# Changing a minibinder against a bacterial dehydratase

The target is a dehydratase from Pseudomonadota, and the sequence used may be just one domain of the protein. Its site comprised a helix bearing both nonpolar and charged side chains, a neighboring strand, and loops containing proline and histidine.

Target sequence: MQFVIDPAHPCLPGHFPGHPIVPGVVLLDRVVEAIEADAGPLHGVRLPQVKFLQPLHPGEVARIELDGAAPRWRFRVMRDDVLLASGDVVAGGAP

Starting minibinder, 90 residues: GRIVYRIPGLYFFYNDDGNEWFISMAELFINFRREMKGNEISKEELEKEAKEAFKELAEKINEEIEDDELKEAFLEELPFFLKYLLSNLR

In silico complex, binder last:
Amino acid sequence: MQFVIDPAHPCLPGHFPGHPIVPGVVLLDRVVEAIEADAGPLHGVRLPQVKFLQPLHPGEVARIELDGAAPRWRFRVMRDDVLLASGDVVAGGAP
Amino acid sequence: GRIVYRIPGLYFFYNDDGNEWFISMAELFINFRREMKGNEISKEELEKEAKEAFKELAEKINEEIEDDELKEAFLEELPFFLKYLLSNLR
């Protein structure tokens, strides 16, 4: 699953003047959305492990790679072949 | 040490002490966005709950983080994420 953060995204103004970077929380929210696309709505989301390795800038294309199934998924956020972020998502609600 | 991306603040990216507080903030944000999508309660009620939850997190950050620079980074970033969360109610 791919996504791009619009340079006009409302969380970007005032963050990092001259140096716009997509916030990690926004990346993680998109990961959860990708899981929900296949597994349905999630509740009680936990993030037992998250690592951010390189920044994502607005306008860059990101790809989410998922492994696993309810209640635990492993994710990677990629730009081409570069790993930007990785971790686990644990969630209830969708048995 | 490690290079730390400025999202939000300086110390959040590599699973050290600051990462635990980042995870708490991220979980709060993500779970409230799921409640907003569920449409089970009024927007006004959800907004009130979100503001209170972020206030409680800010109070814990202020009490429990000893590193003033890290504390300040979190307290500066919380209003942006609350504002972003609430903008999706409108």

All structures and outcomes here came from computational prediction, and none from experiment.

In the starting design, the binder's first helix lay along the target's helix and the stretch from Gly44 to Phe52. Its third helix reached target residues including His9, His15 and Pro23. Each trial made one change to the current lead, meaning the best design up to that point.

## Trial 1: R34Y

Binder Arg34, on the first helix, formed salt bridges with target Asp29 and Glu36 and lay against Val32. With tyrosine there, the design was predicted to bind far more weakly. No reliable pose emerged, but losing a positive charge beside these acidic residues was a plausible cause.

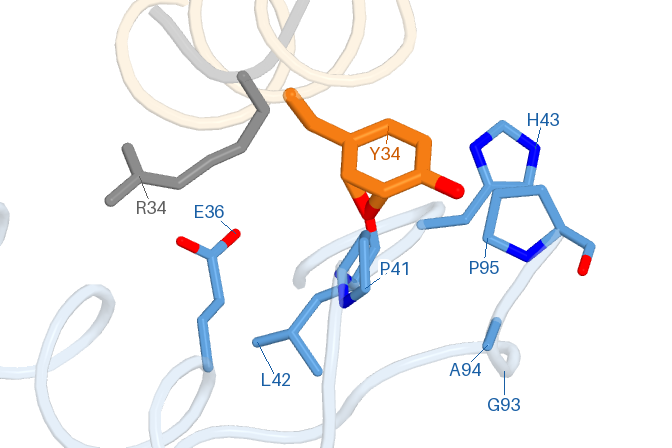
R34Y near target Glu36, Pro41, Leu42 and His43, with the old side chain gray, the new one orange and target residues blue. Throughout, dashed lines are the polar contacts of just the one model drawn; only those that persist from model to model count as bonds in the text.

## Trial 2: E27W

Glu27, also on the binder's first helix, rested on target Arg46 and Leu47 and hydrogen-bonded to the Leu47 backbone. Tryptophan made predicted binding much weaker, and the binder could not be placed with confidence. The bulky ring may have been unable to fit there or to reproduce the backbone hydrogen bond.

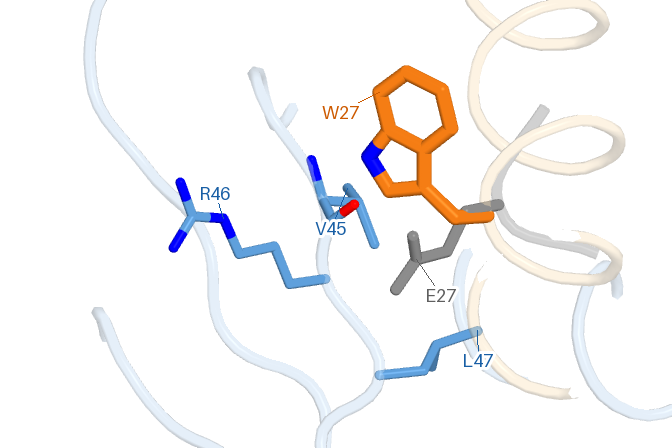
E27W beside target Val45, Arg46 and Leu47.

## Trial 3: R34K

This change put lysine in place of the binder arginine that paired with target Asp29 and Glu36. The variant was predicted to bind far more weakly, and its pose was uncertain. Positive charge alone was apparently insufficient, perhaps because arginine's longer side chain and broad guanidinium group could span both acids.

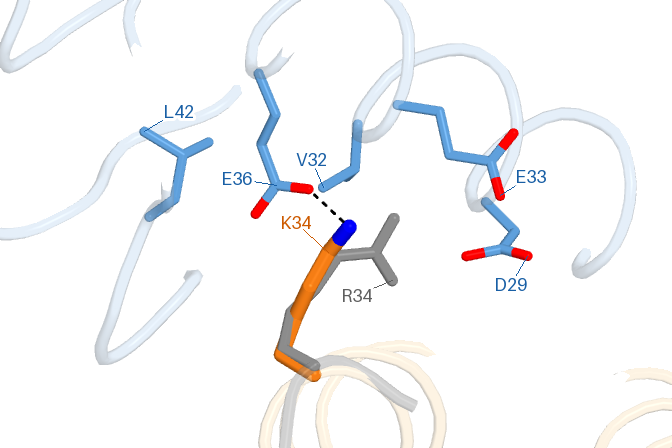
R34K with target Asp29, Val32, Glu33, Glu36 and Leu42.

## Trial 4: N31Y

Binder Asn31 sat against target Gly44 and Val45, hydrogen-bonding to the Val45 backbone. A large drop in predicted binding followed the change to tyrosine. There was no dependable pose to inspect, though a small amide probably suited this close approach to the backbone better than a large ring.

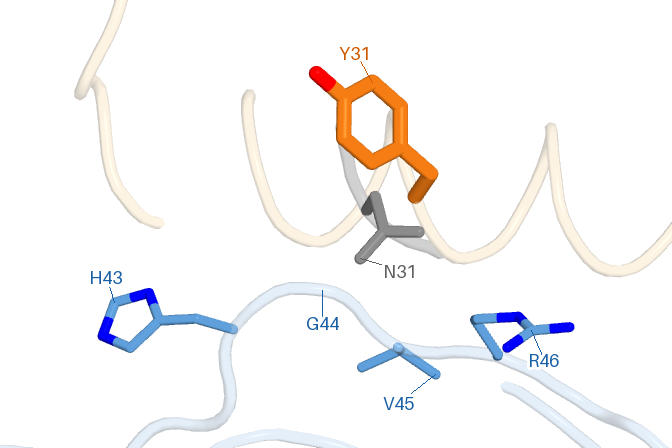
N31Y next to target His43, Gly44, Val45 and Arg46.

## Trial 5: I30K

Binder Ile30 nestled among target Leu28, Asp29, Val32 and Val45. The lysine variant was predicted to bind much more weakly and had no convincing placement. Despite the nearby aspartate, this patch was mostly nonpolar, so burying a charge in it was likely costly.

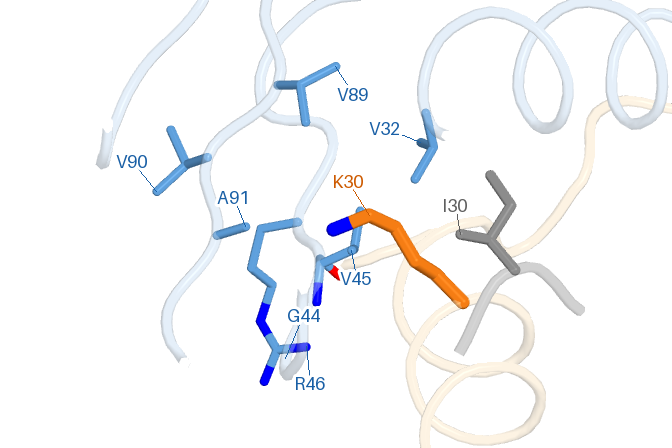
I30K laid onto the earlier design's pose, near target Val32, Gly44, Val45 and Arg46.

## Trial 6: G38Y

Gly38, at the end of the binder's first helix, had no consistent contact with the target. With tyrosine, the design was predicted to bind more tightly, and it became the current lead.

Tyr38 lay against target Glu36 and Pro41 and hydrogen-bonded to Glu36, while binder Lys37 gained a salt bridge to the same glutamate. The ring probably helped by extending the interface, and replacing flexible glycine may also have steadied the helix.

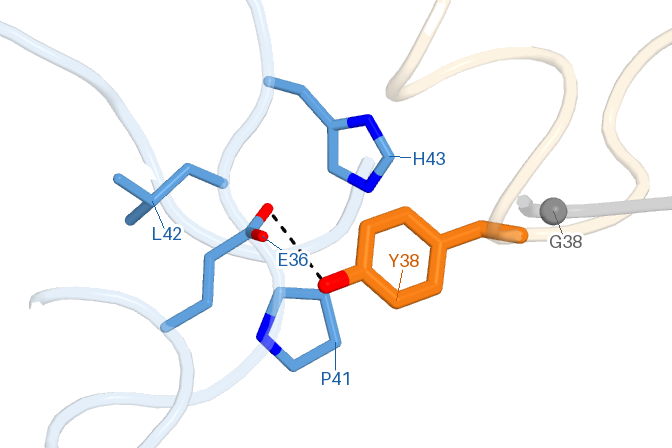
G38Y beside target Glu36, Pro41, Leu42 and His43.

## Trial 7: F22W

Binder Phe22 covered target Gly24, Val25, Leu28 and Phe52. Tryptophan left predicted binding about the same and was not kept.

The larger ring touched the same residues, but the pose shifted. Binder Tyr84 reached target Cys11, while binder Ile30 lost Val32 and binder Arg33 lost its packing on Asp29 and its salt bridge to Glu33. The patch seemed to accept extra aromatic bulk without rewarding it.

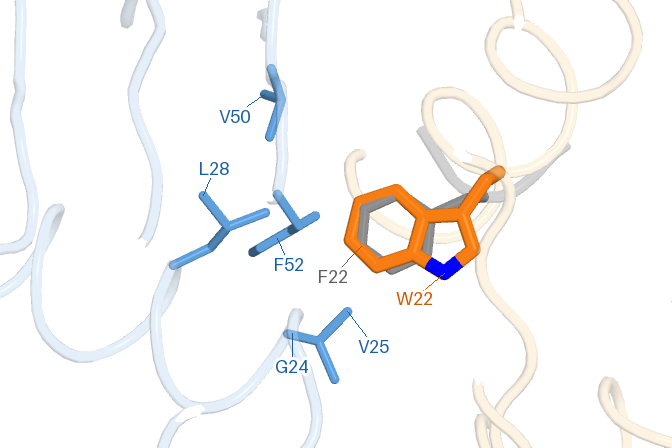
F22W among target Gly24, Val25, Leu28, Val50 and Phe52.

## Trial 8: I30N

Asparagine replaced the binder isoleucine lying on target Leu28, Asp29, Val32 and Val45. Predicted binding was far weaker, with no trustworthy pose. Since a neutral amide fared badly here, as lysine had, the position probably needed a hydrophobic side chain.

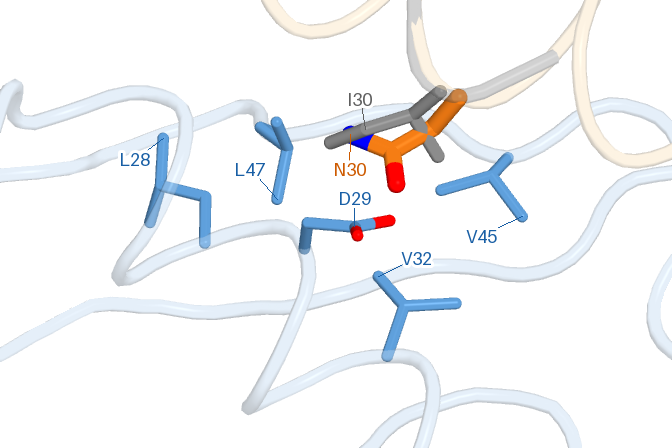
I30N with target Leu28, Asp29, Val32, Val45 and Leu47.

## Trial 9: R6S

Arg6, in the binder's N-terminal loop, only grazed target Phe16. The serine variant was predicted to bind about as tightly as the current lead, which stayed in place. Ser6 made no lasting contact, suggesting that the arginine had contributed little.

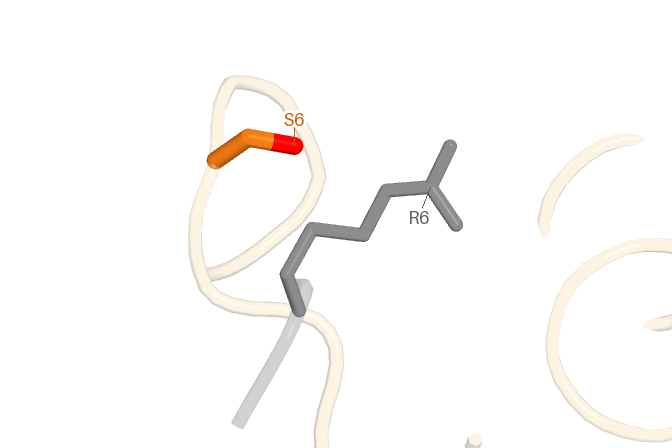
R6S with the old binder laid onto the new pose and no target residue close enough to draw.

## Trial 10: R6P

The same binder arginine, at the edge of target Phe16, was changed to proline. Predicted binding again hardly moved, and Arg6 was retained.

Pro6 brushed target Phe16 and Ile21. Binder Lys37 gained a salt bridge to target Glu33, and binder Phe22 lost touch with Gly24. Tolerance of both serine and proline suggested a peripheral position.

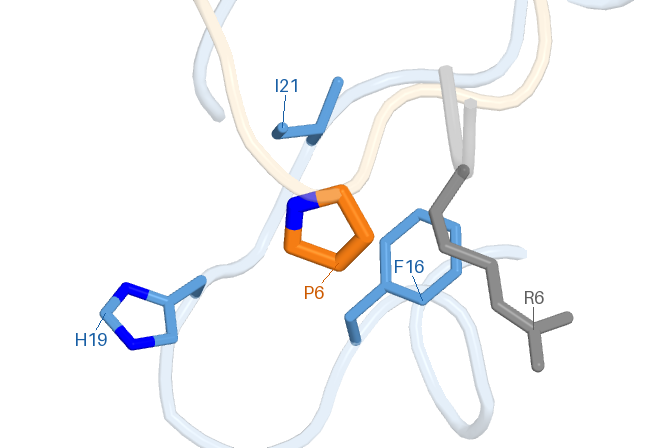
R6P near target Phe16, His19 and Ile21.

## Trial 11: F80L

Phe80, on the binder's third helix, leaned on target Cys11 and His15 in the current lead. Leucine made no clear difference to predicted binding and was set aside. It had no stable target contact, but binder Tyr84 now touched Cys11, which may have compensated for the missing ring.

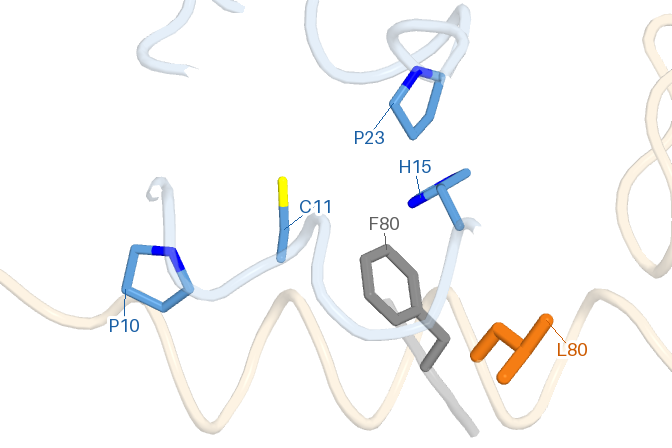
F80L with target Pro10, Cys11, His15 and Pro23.

## Trial 12: E27Q

In the current lead, binder Glu27 formed a salt bridge with target Arg46, alongside its packing and its hydrogen bond to the Leu47 backbone. With glutamine, the design was predicted to bind about equally well, so the lead stood.

Gln27 gave up the salt bridge but kept the other interactions, and binder Tyr84 picked up target Val26. Taken with the tryptophan result, this suggested that shape and backbone hydrogen bonding mattered more than charge.

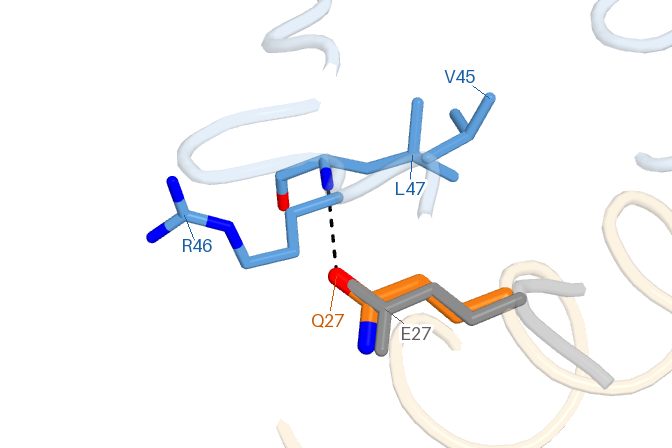
E27Q beside target Val45, Arg46 and Leu47.

## Trial 13: F29Y

Binder Phe29, on the first helix, lay across target Val25 and Asp29. Predicted binding was essentially unchanged with tyrosine, which was not adopted. The ring kept both partners, although binder Arg33 stopped packing on Asp29. The added hydroxyl seemed to have room but found no hydrogen-bond partner on the target.

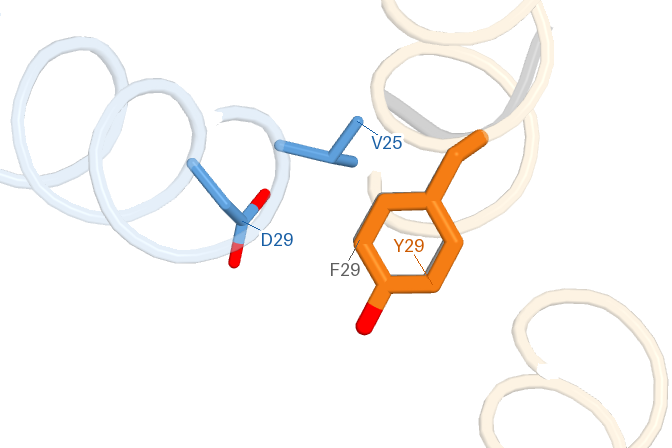
F29Y against target Val25 and Asp29.

## Trial 14: R34K

Lysine was tried again at binder position 34, now alongside Tyr38, replacing the arginine that bridged target Asp29 and Glu36. The variant was predicted to bind more weakly than the current lead.

In a shifted pose, Lys34 kept the Glu36 salt bridge and touched target Val32, Leu42 and Val45, but no longer paired with Asp29. The added packing apparently could not make up for that loss.

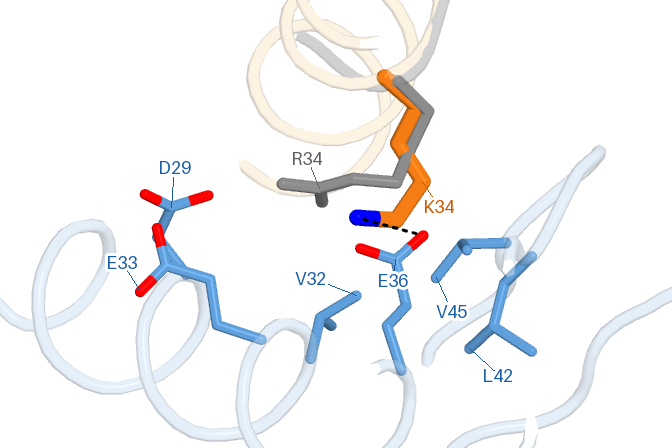
R34K among target Asp29, Val32, Glu33, Glu36, Leu42 and Val45.

## Trial 15: I3Y

Ile3, near the binder's N-terminus, made no regular contact with the target. Tyrosine gave tighter predicted binding and joined Tyr38 in the current lead.

Tyr3 had no steady contact either. Elsewhere, binder Leu89 settled on target Pro10, and binder Arg90 made a backbone hydrogen bond with His9. Binder Ile23 lost Val50, while binder Arg33 lost its Asp29 packing and Glu33 salt bridge and approached the like-charged target Arg30. These mixed shifts did not explain the gain, which may have been indirect.

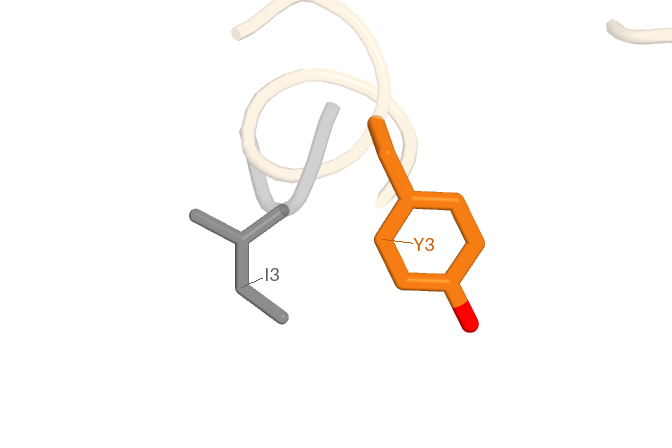
I3Y with the old binder laid onto the new pose and no target residue near enough to show.

## Trial 16: A26L

Ala26, on the binder's first helix, lightly touched target Val25, Leu28 and Leu47. The design with leucine was predicted to bind more weakly.

Leu26 pressed on target Leu28, Val50 and Phe52, and the pose moved. Binder Ile23 regained Val50 and binder Phe80 reached Gly14, but binder Phe22 came away from Gly24, Val25 and Leu28. The larger side chain probably crowded its aromatic neighbor off that patch.

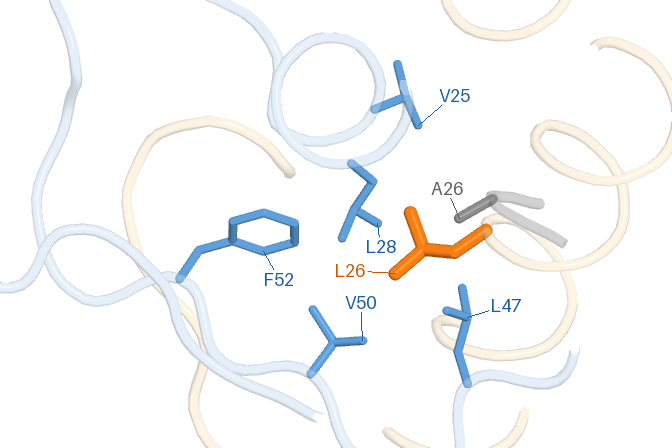
A26L with target Val25, Leu28, Leu47, Val50 and Phe52.

## Trial 17: L89Q

Leu89, in the binder's C-terminal tail, rested on target Pro10. Glutamine tightened predicted binding, and the change was carried into the current lead.

Gln89 still lay on Pro10, and binder Ile23 recovered its contact with target Val50. A polar side chain may have suited this edge of the interface better, though the contacts offered no clear reason.

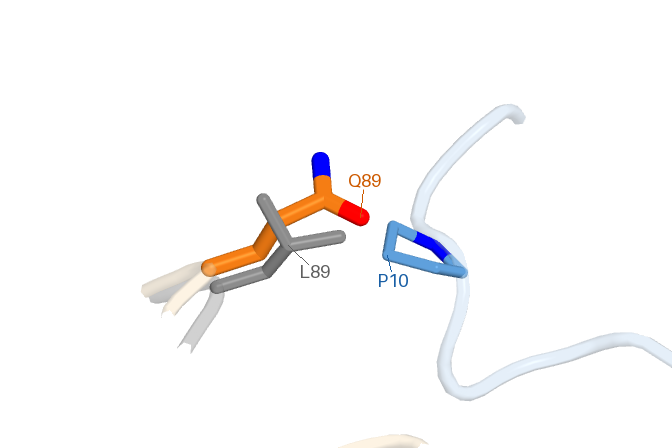
L89Q next to target Pro10.

## Trial 18: Y14N

Binder Tyr14, a loop residue, had hydrogen-bonded to the target Phe52 backbone at the start but had no persistent contact in the current lead. Asparagine was predicted to bind about as tightly and was not taken forward. It too stayed off the target, while binder Tyr11 gained contact with Pro55. The ring at position 14 appeared dispensable.

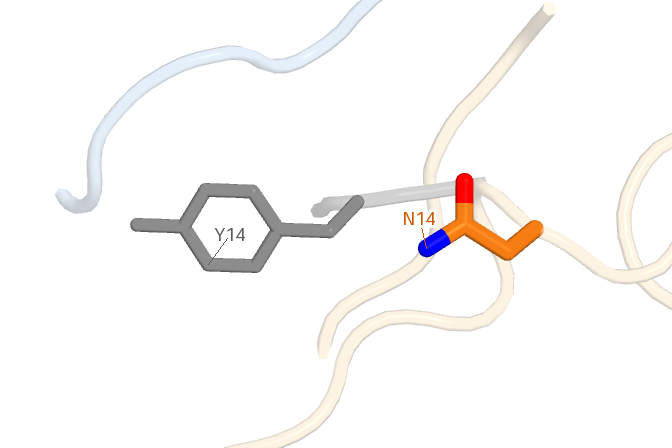
Y14N with the old binder laid onto the new pose and no target residue within drawing range.

## Trial 19: F29M

Methionine replaced the binder phenylalanine spanning target Val25 and Asp29. Predicted binding fell sharply.

Met29 touched only Val25. Binder Tyr84 moved against target Asp29 and hydrogen-bonded to it, and binder Phe80 traded Cys11 for Gly14. Binder Phe22 lost Val25, and binder Glu77 lost its packing on His15. Because tyrosine had been tolerated, a flat, rigid ring here probably helped hold the surrounding contacts in place.

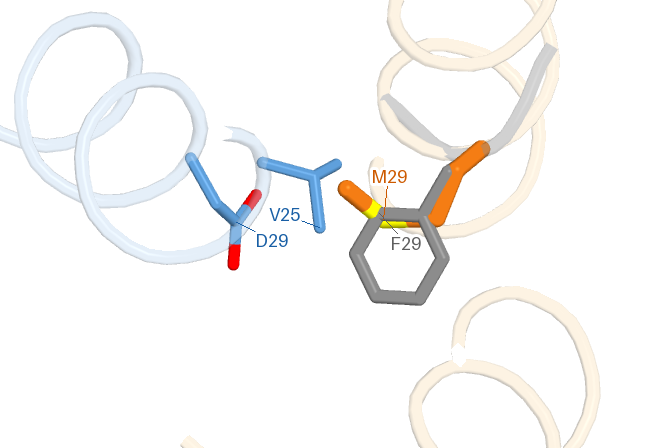
F29M beside target Val25 and Asp29.

## The final design and what the target favored

The best design carried I3Y/G38Y/L89Q. It was predicted to bind far more tightly than the starting design, with a confidently modelled interface.

Final sequence: GRYVYRIPGLYFFYNDDGNEWFISMAELFINFRREMKYNEISKEELEKEAKEAFKELAEKINEEIEDDELKEAFLEELPFFLKYLLSNQR

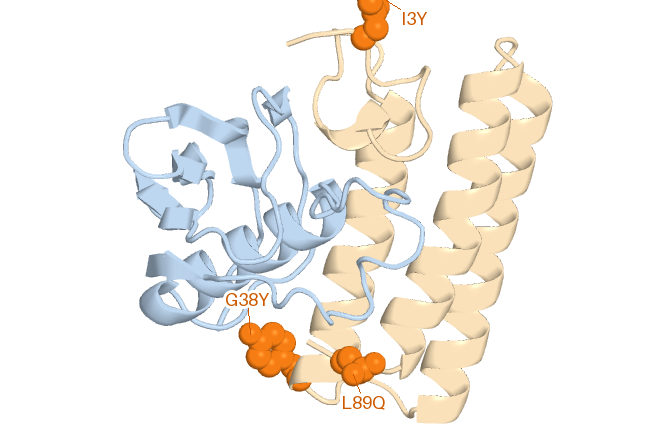
The whole final complex, with the target pale blue, the binder pale orange and the side chains that differ from the start as orange spheres.

The predictions favored a first helix with a closely fitted nonpolar face. That meant hydrophobic Ile30 against target Leu28, Val32 and Val45, an aromatic residue at binder position 29 over Val25 and Asp29, and another at position 22 over Leu28 and Phe52, with small Ala26 between them.

Around that face, they favored specific polar groups. Binder Arg34 bridged target Asp29 and Glu36, Asn31 met the backbone of Gly44 and Val45, and glutamate or glutamine at position 27 met the backbone of Leu47. Binder Tyr38 extended the interface to target Glu36 and Pro41. Tyr3 and Gln89 also improved predicted binding, for less evident reasons, while binder positions 6, 14 and 80 tolerated the changes tried.

The predictions argued against polar or charged residues at binder position 30, bulky rings at 27 and 31, leucine at 26, methionine at 29, and giving up Arg34, even for lysine.